Designing a minibinder against a thioredoxin family protein

The target, a thioredoxin family protein from an Acidimicrobiaceae bacterium: MELKVLYIDGCPNSASLIAKVRRIITDREDVSFEAVLVDDNNLARIANFHGSPTLLVNGRDPFWSGELSSYTEGLACRVFLDHQGKPIATPSDADLKRIIIARTD

The starting binder, 86 residues long: SLRGRVAFARELAEQLDREPEGRVDVAAVARRSPELARDALAALERLGVSPEELSSPDPKTRLFAGRTFKNIVRALFAVDEARLRQ

The site is built largely from target loops, including I8 to C11 and Y71 to V79, with nearby helical residues such as P12 and L68 and strand residues such as L81, P87 and I88. The binder meets it mainly with helix 3 (A43, R46, L47) and helix 5 (F64 to R83). Every structure here, and every gain, loss or tie, is computed rather than measured. Each step mutates the running best, initially the starting binder, and is compared with it.

Q: What does G4E do?

A: Predicted binding stays about the same. Binder position 4, in helix 1, makes no lasting contact with the target as glycine or glutamate, so the new charge has no evident partner. The starting binder remains the running best.

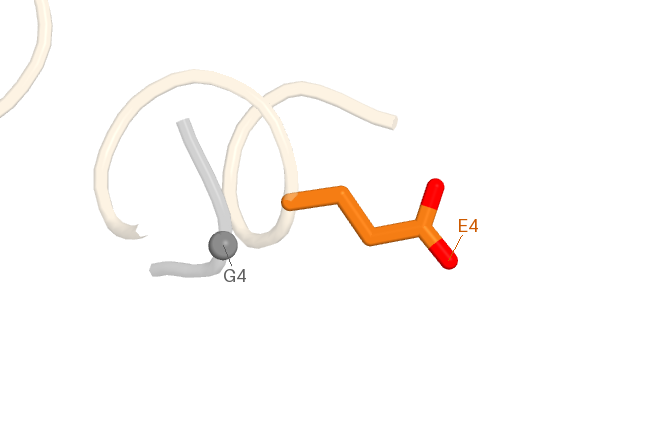
G4E, with no target residue near enough to draw; close-ups show the old side chain in gray, the new one in orange and target residues in blue. Each close-up shows one of several predicted models, with close polar atoms joined by dashes; the text counts only contacts that most of the models share.

Q: How does L47S+R67K+R74H+A78N fare?

A: The modelled interaction gets weaker, and the set is dropped. Binder L47 rested against target V79, I88 and A89, whereas the small, polar serine only grazes the surface. In helix 5, K67 meets target T72, H74 hydrogen-bonds to the target's L68 backbone, and N78 to target S65. These gains may not repay the lost hydrophobic contact, though no mutation is tested alone.

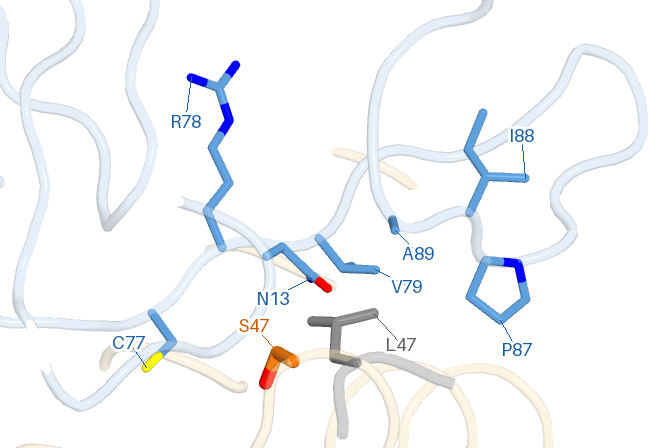
L47S, with target N13, C77 to V79 and P87 to A89.

Q: What about D17H+R67I?

A: This pair is expected to hurt and is not kept. H17 removes a like-charge approach between binder D17 and target E73, and I67 settles against target A76. Both look reasonable, but binder N71 loses its hydrogen bond to the target's C77 backbone, and binder V79 leaves target L81. Those indirect losses may outweigh the local gains.

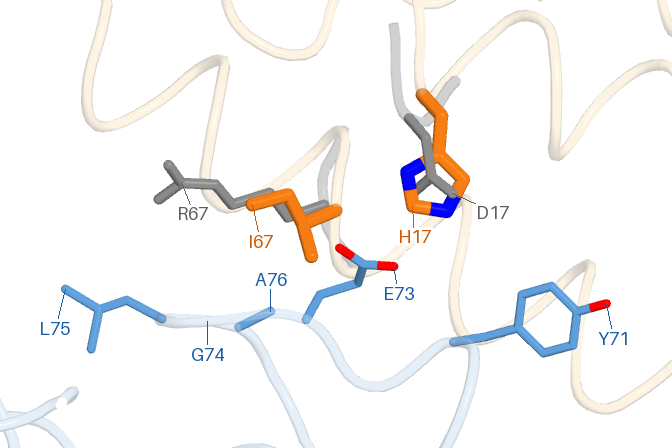
D17H+R67I, with target Y71 and E73 to A76.

Q: What happens with F64P?

A: The binder is predicted to bind far more weakly, with no reliable placement on the target. Its F64 lay against target I8, L75, A76 and C77. Proline offers much less hydrophobic surface and lacks the backbone NH used in helical hydrogen bonding, so it could both vacate this patch and distort helix 5. F64 stays.

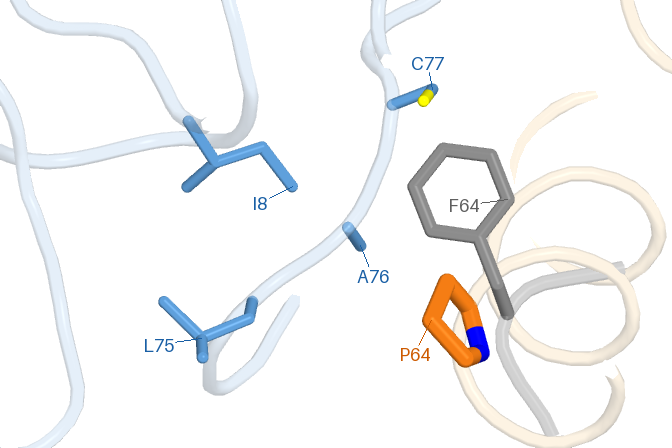
F64P, with target I8, L75, A76 and C77.

Q: And L47K+N71A?

A: The modelled interaction gets much weaker, and no dependable complex emerges. Lysine brings a charge to where binder L47 met nonpolar target side chains, while alanine cannot make binder N71's hydrogen bond to the target's C77 backbone. Either could be responsible, and neither is kept.

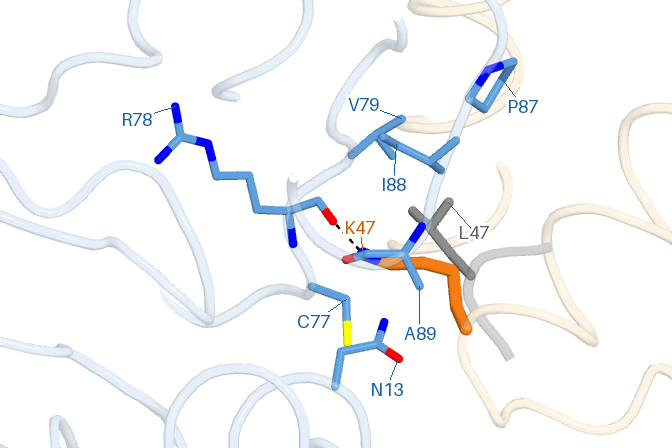
L47K, with target N13, C77 to V79 and P87 to A89.

Q: What comes of L47D+N71E+I72L+E81P?

A: The set is expected to hurt badly and is discarded, its binding arrangement left uncertain. Aspartate is a poor match for the greasy surface under binder position 47, and glutamate lacks N71's hydrogen-bond-donating amide. Binder I72 only brushed target V79, and binder E81 had no steady partner, though proline there could disturb helix 5. The blame cannot be divided.

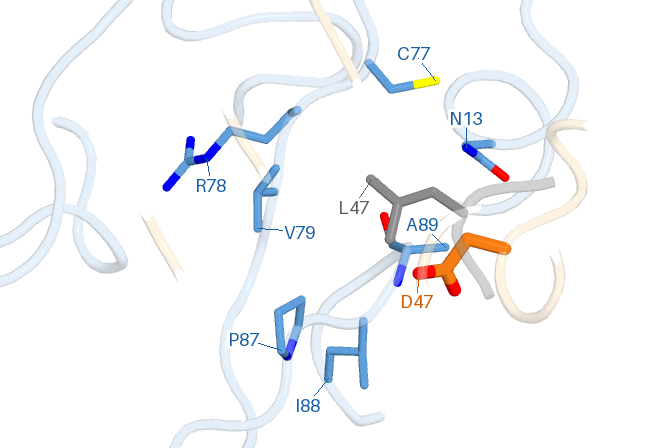
L47D, with the variant laid onto the earlier design's pose beside target N13, C77 to V79 and P87 to A89.

Q: What is the effect of V49T+A75V?

A: Predicted binding weakens, so the running best is unchanged. Binder loop position 49 just skims target C77 with either side chain. The larger V75 reaches target V79 and L81 more fully, but binder V79 loses target G85, and binder R83 loses its hydrogen bond to the target's Q84 backbone. The added bulk may nudge that end of helix 5 away.

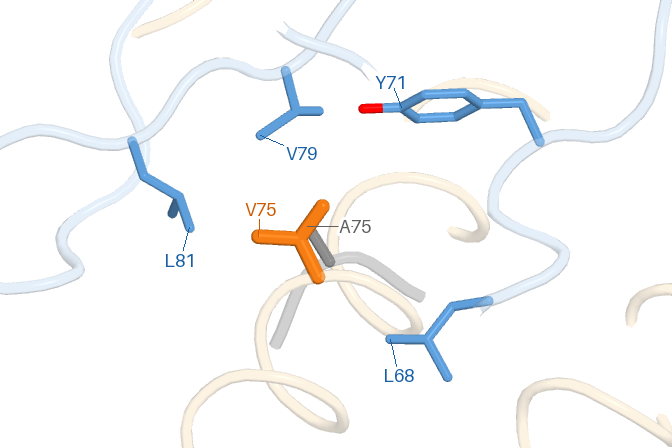
A75V, with target L68, Y71, V79 and L81.

Q: How does A13L do?

A: It is expected to help, and this design becomes the running best. Binder position 13, in helix 1, has no persistent target contact before or after, so contacts do not explain the gain. Leucine might improve the binder's internal packing, but that is conjecture.

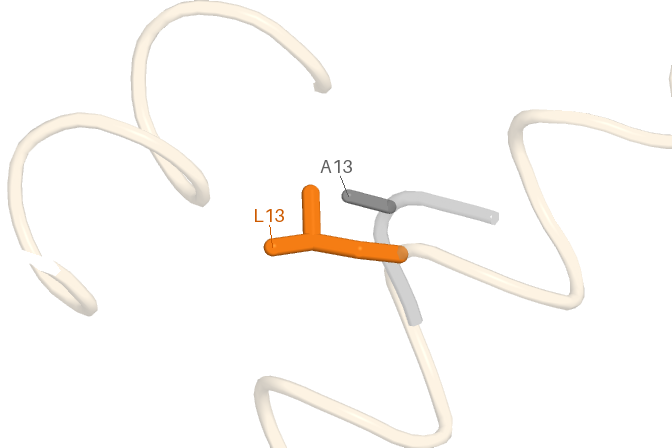
A13L, with no target residue near enough to draw.

Q: What does F64L+R74Y do?

A: The modelled interaction gets stronger, and both mutations join the running best. Binder L64 keeps target A76 and C77 and trades L75 for G10 and C11. Binder R74 had a salt bridge to target E73 and a hydrogen bond to the target's Y71 backbone. Tyrosine instead bonds to the target's E67 backbone and lies against its L68 and Y71, plausibly a good use of a ring with a polar tip. Helix 3 gives up some contacts, and the credit belongs to the pair.

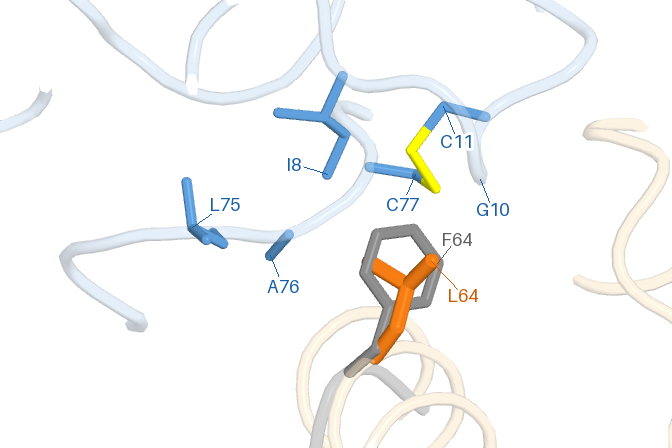
F64L, with target I8, G10, C11 and L75 to C77.

Q: What about D17M?

A: The design is predicted to bind much more weakly, so D17 stays. In the running best, this helix 1 aspartate has no steady target contact, while methionine reaches target Y71 and E73. Binder R46 and L47 even regain contacts, with target K86 and N13 respectively. The contacts do not account for so large a loss.

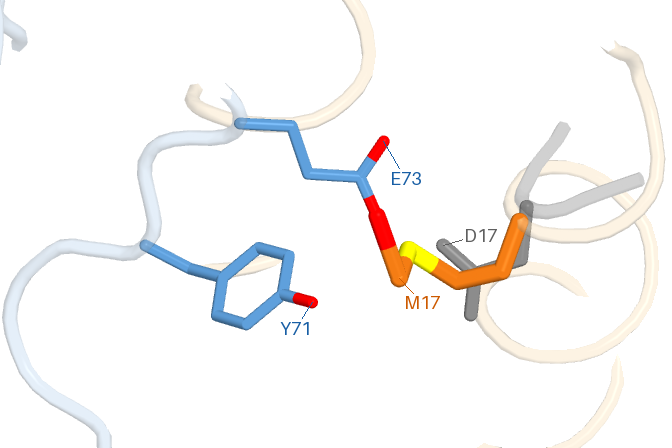
D17M, with target Y71 and E73.

Q: How does R46W+T68F+Y74Q+A75W fare?

A: The modelled interaction weakens sharply, leaving no trustworthy pose, and the set is dropped. It removes the side chains through which binder R46, T68 and Y74 could hydrogen-bond to the target backbone at P87, C77 and E67. It also adds large rings at binder positions 46, 68 and 75, so crowding is a plausible contributor.

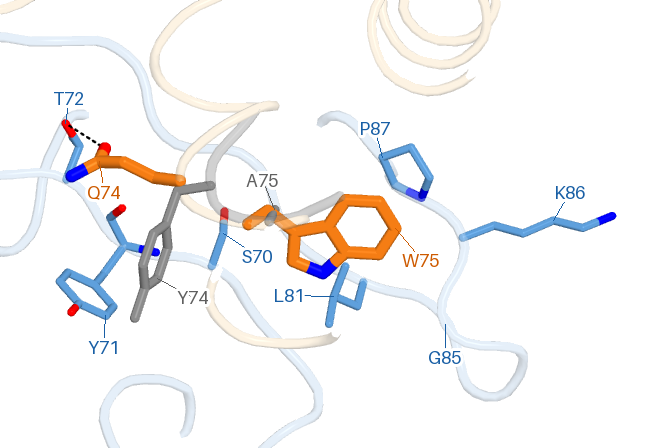
Y74Q+A75W, with target S70 to T72, L81 and G85 to P87.

Q: What happens with R46V+G66F?

A: Predicted binding is essentially unchanged, and the pair is not adopted. Binder R46 bonded to the target's P87 backbone but sat near the like charge of target K86. Valine gives up both and nestles against target I88 and A89. Binder F66 finds no steady partner, and binder L64 loses target C11 and C77, so gains and losses may cancel.

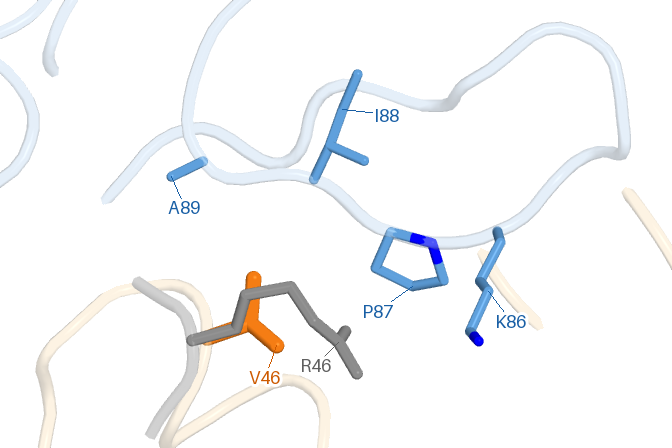
R46V, with target K86, P87, I88 and A89.

Q: And K70L+L76M?

A: This pair is expected to hurt greatly and is set aside. Binder K70 only brushed target Y71 and T72, and leucine holds neither, while M76 touches target P87 as L76 did. Elsewhere, binder A9 and R10 meet target Y71, and binder R46 and R83 lose their hydrogen bonds to the target backbone. That suggests a shifted fit, though the size of the loss is hard to explain.

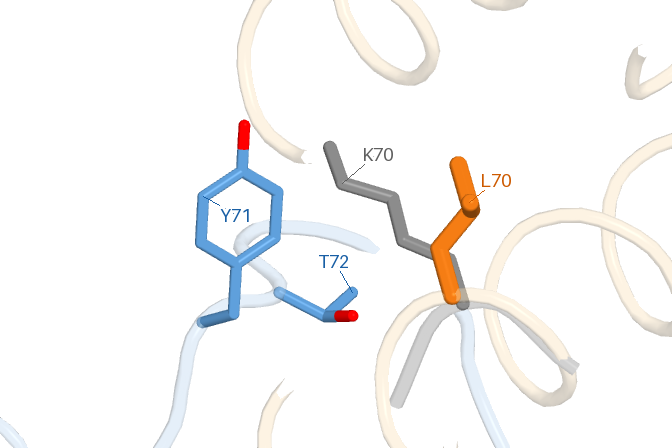
K70L, with target Y71 and T72.

Q: What is the effect of G48A?

A: The binder is predicted to bind more weakly, so G48 stays. Alanine, in the loop after helix 3, makes fuller contact with target P12, and binder R46 and L47 regain contacts with target K86 and N13. None of this explains the loss. Perhaps the loop needs a backbone shape that glycine adopts more easily.

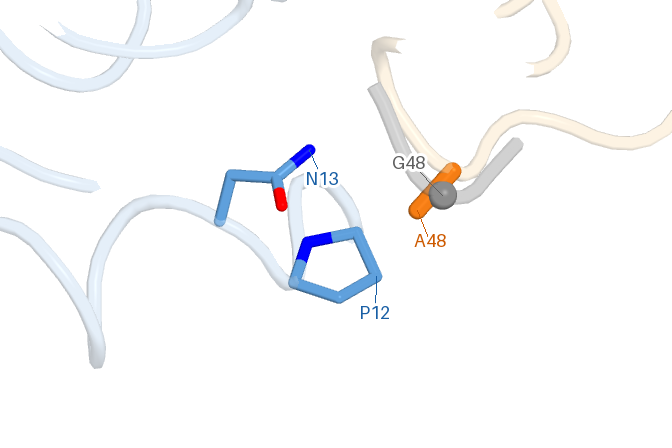
G48A, with target P12 and N13.

Q: What comes of R46L+L64H+T68D+N71R?

A: The modelled interaction gets far weaker, with no credible docking, and nothing is kept. L46 cannot make arginine's hydrogen bond, and the other mutations all surround target C77. H64 makes a hydrophobic contact more polar, while D68 and R71 put charges where neutral binder residues bonded to the target backbone. Disrupting this cluster is a likely, but unisolated, cause.

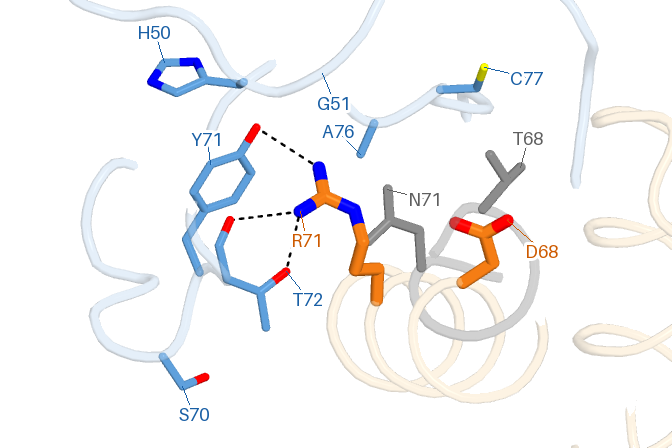
T68D+N71R, with target H50, G51, S70 to T72, A76 and C77.

Q: How does V29I do?

A: It makes no real difference to predicted binding and is not carried forward. Binder position 29, in helix 2, forms no lasting target contact with either of these similar side chains. Some contacts shift elsewhere, with binder R67 meeting target L75 and binder L64 leaving target C77, to no net effect.

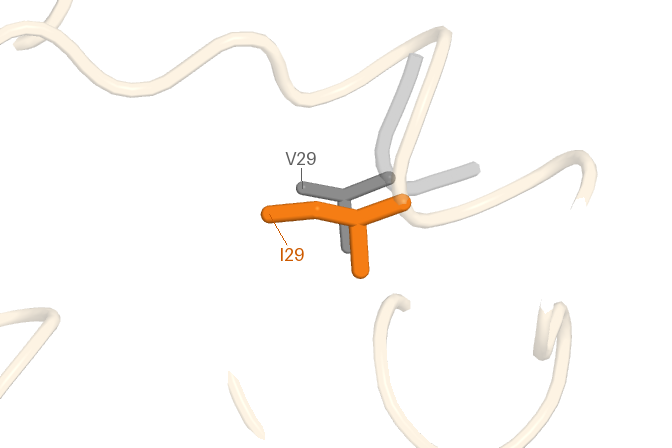
V29I, with no target residue near enough to draw.

Q: What does A37L+R46V+V49I+L76I do?

A: The design is predicted to bind more tightly and becomes the running best. Binder V46 again swaps arginine's hydrogen bond and charge repulsion for contact with target I88 and A89. The longer I49 now rests on target C77, which valine only skimmed. Binder L37 has no steady target contact, and I76 lets go of target P87. Better hydrophobic fit at 46 and 49 is a reasonable reading, but R46V was neutral alongside G66F, and no mutation can claim the gain alone.

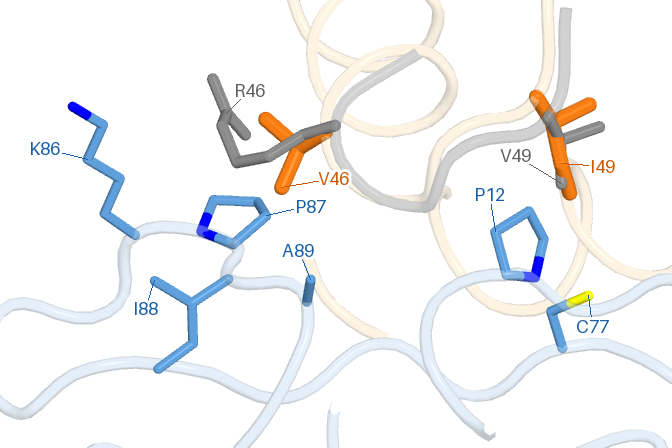
R46V+V49I, with target P12, C77 and K86 to A89.

The best design overall carries A13L+A37L+R46V+V49I+F64L+R74Y+L76I. It is predicted to bind far more tightly than the start, with a confidently modelled interface.

Its sequence: SLRGRVAFARELLEQLDREPEGRVDVAAVARRSPELLRDALAALEVLGISPEELSSPDPKTRLLAGRTFKNIVYAIFAVDEARLRQ

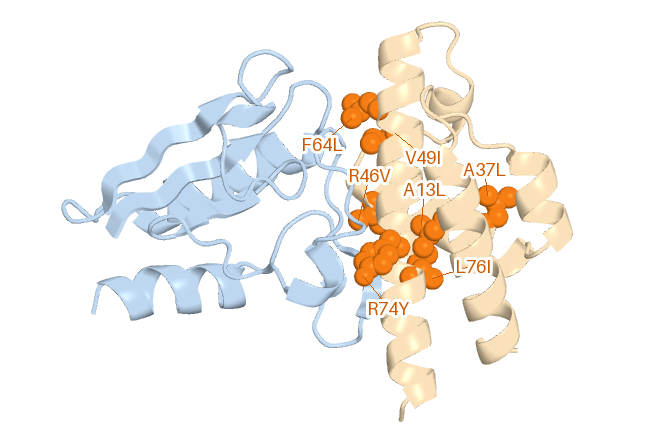
The final complex, with the target in pale blue, the binder in pale orange and side chains that differ from the start as orange spheres.

Q: What does this target want from a binder?

A: The predictions favor hydrophobic contact and neutral hydrogen bonding around target C77. Binder L64 and I49 supply the former, while T68 and N71 bond to its backbone. Along helix 3, they favor nonpolar side chains, with binder A43, V46 and L47 covering target V79 and P87 to A89. At binder position 74, the favored design has tyrosine, which lies on target L68 and Y71 and bonds to the E67 backbone. Leucine at binder position 13 is also favored, for reasons unclear.

The predictions disfavor proline at binder position 64, methionine at 17 and alanine at 48, each tested alone. With less certainty, since these came in combinations, they argue against polar or charged residues at 47, replacing T68 or N71, and crowding the interface with large rings. New contacts alone are no guarantee, as several designs gain them and are still predicted to bind more weakly.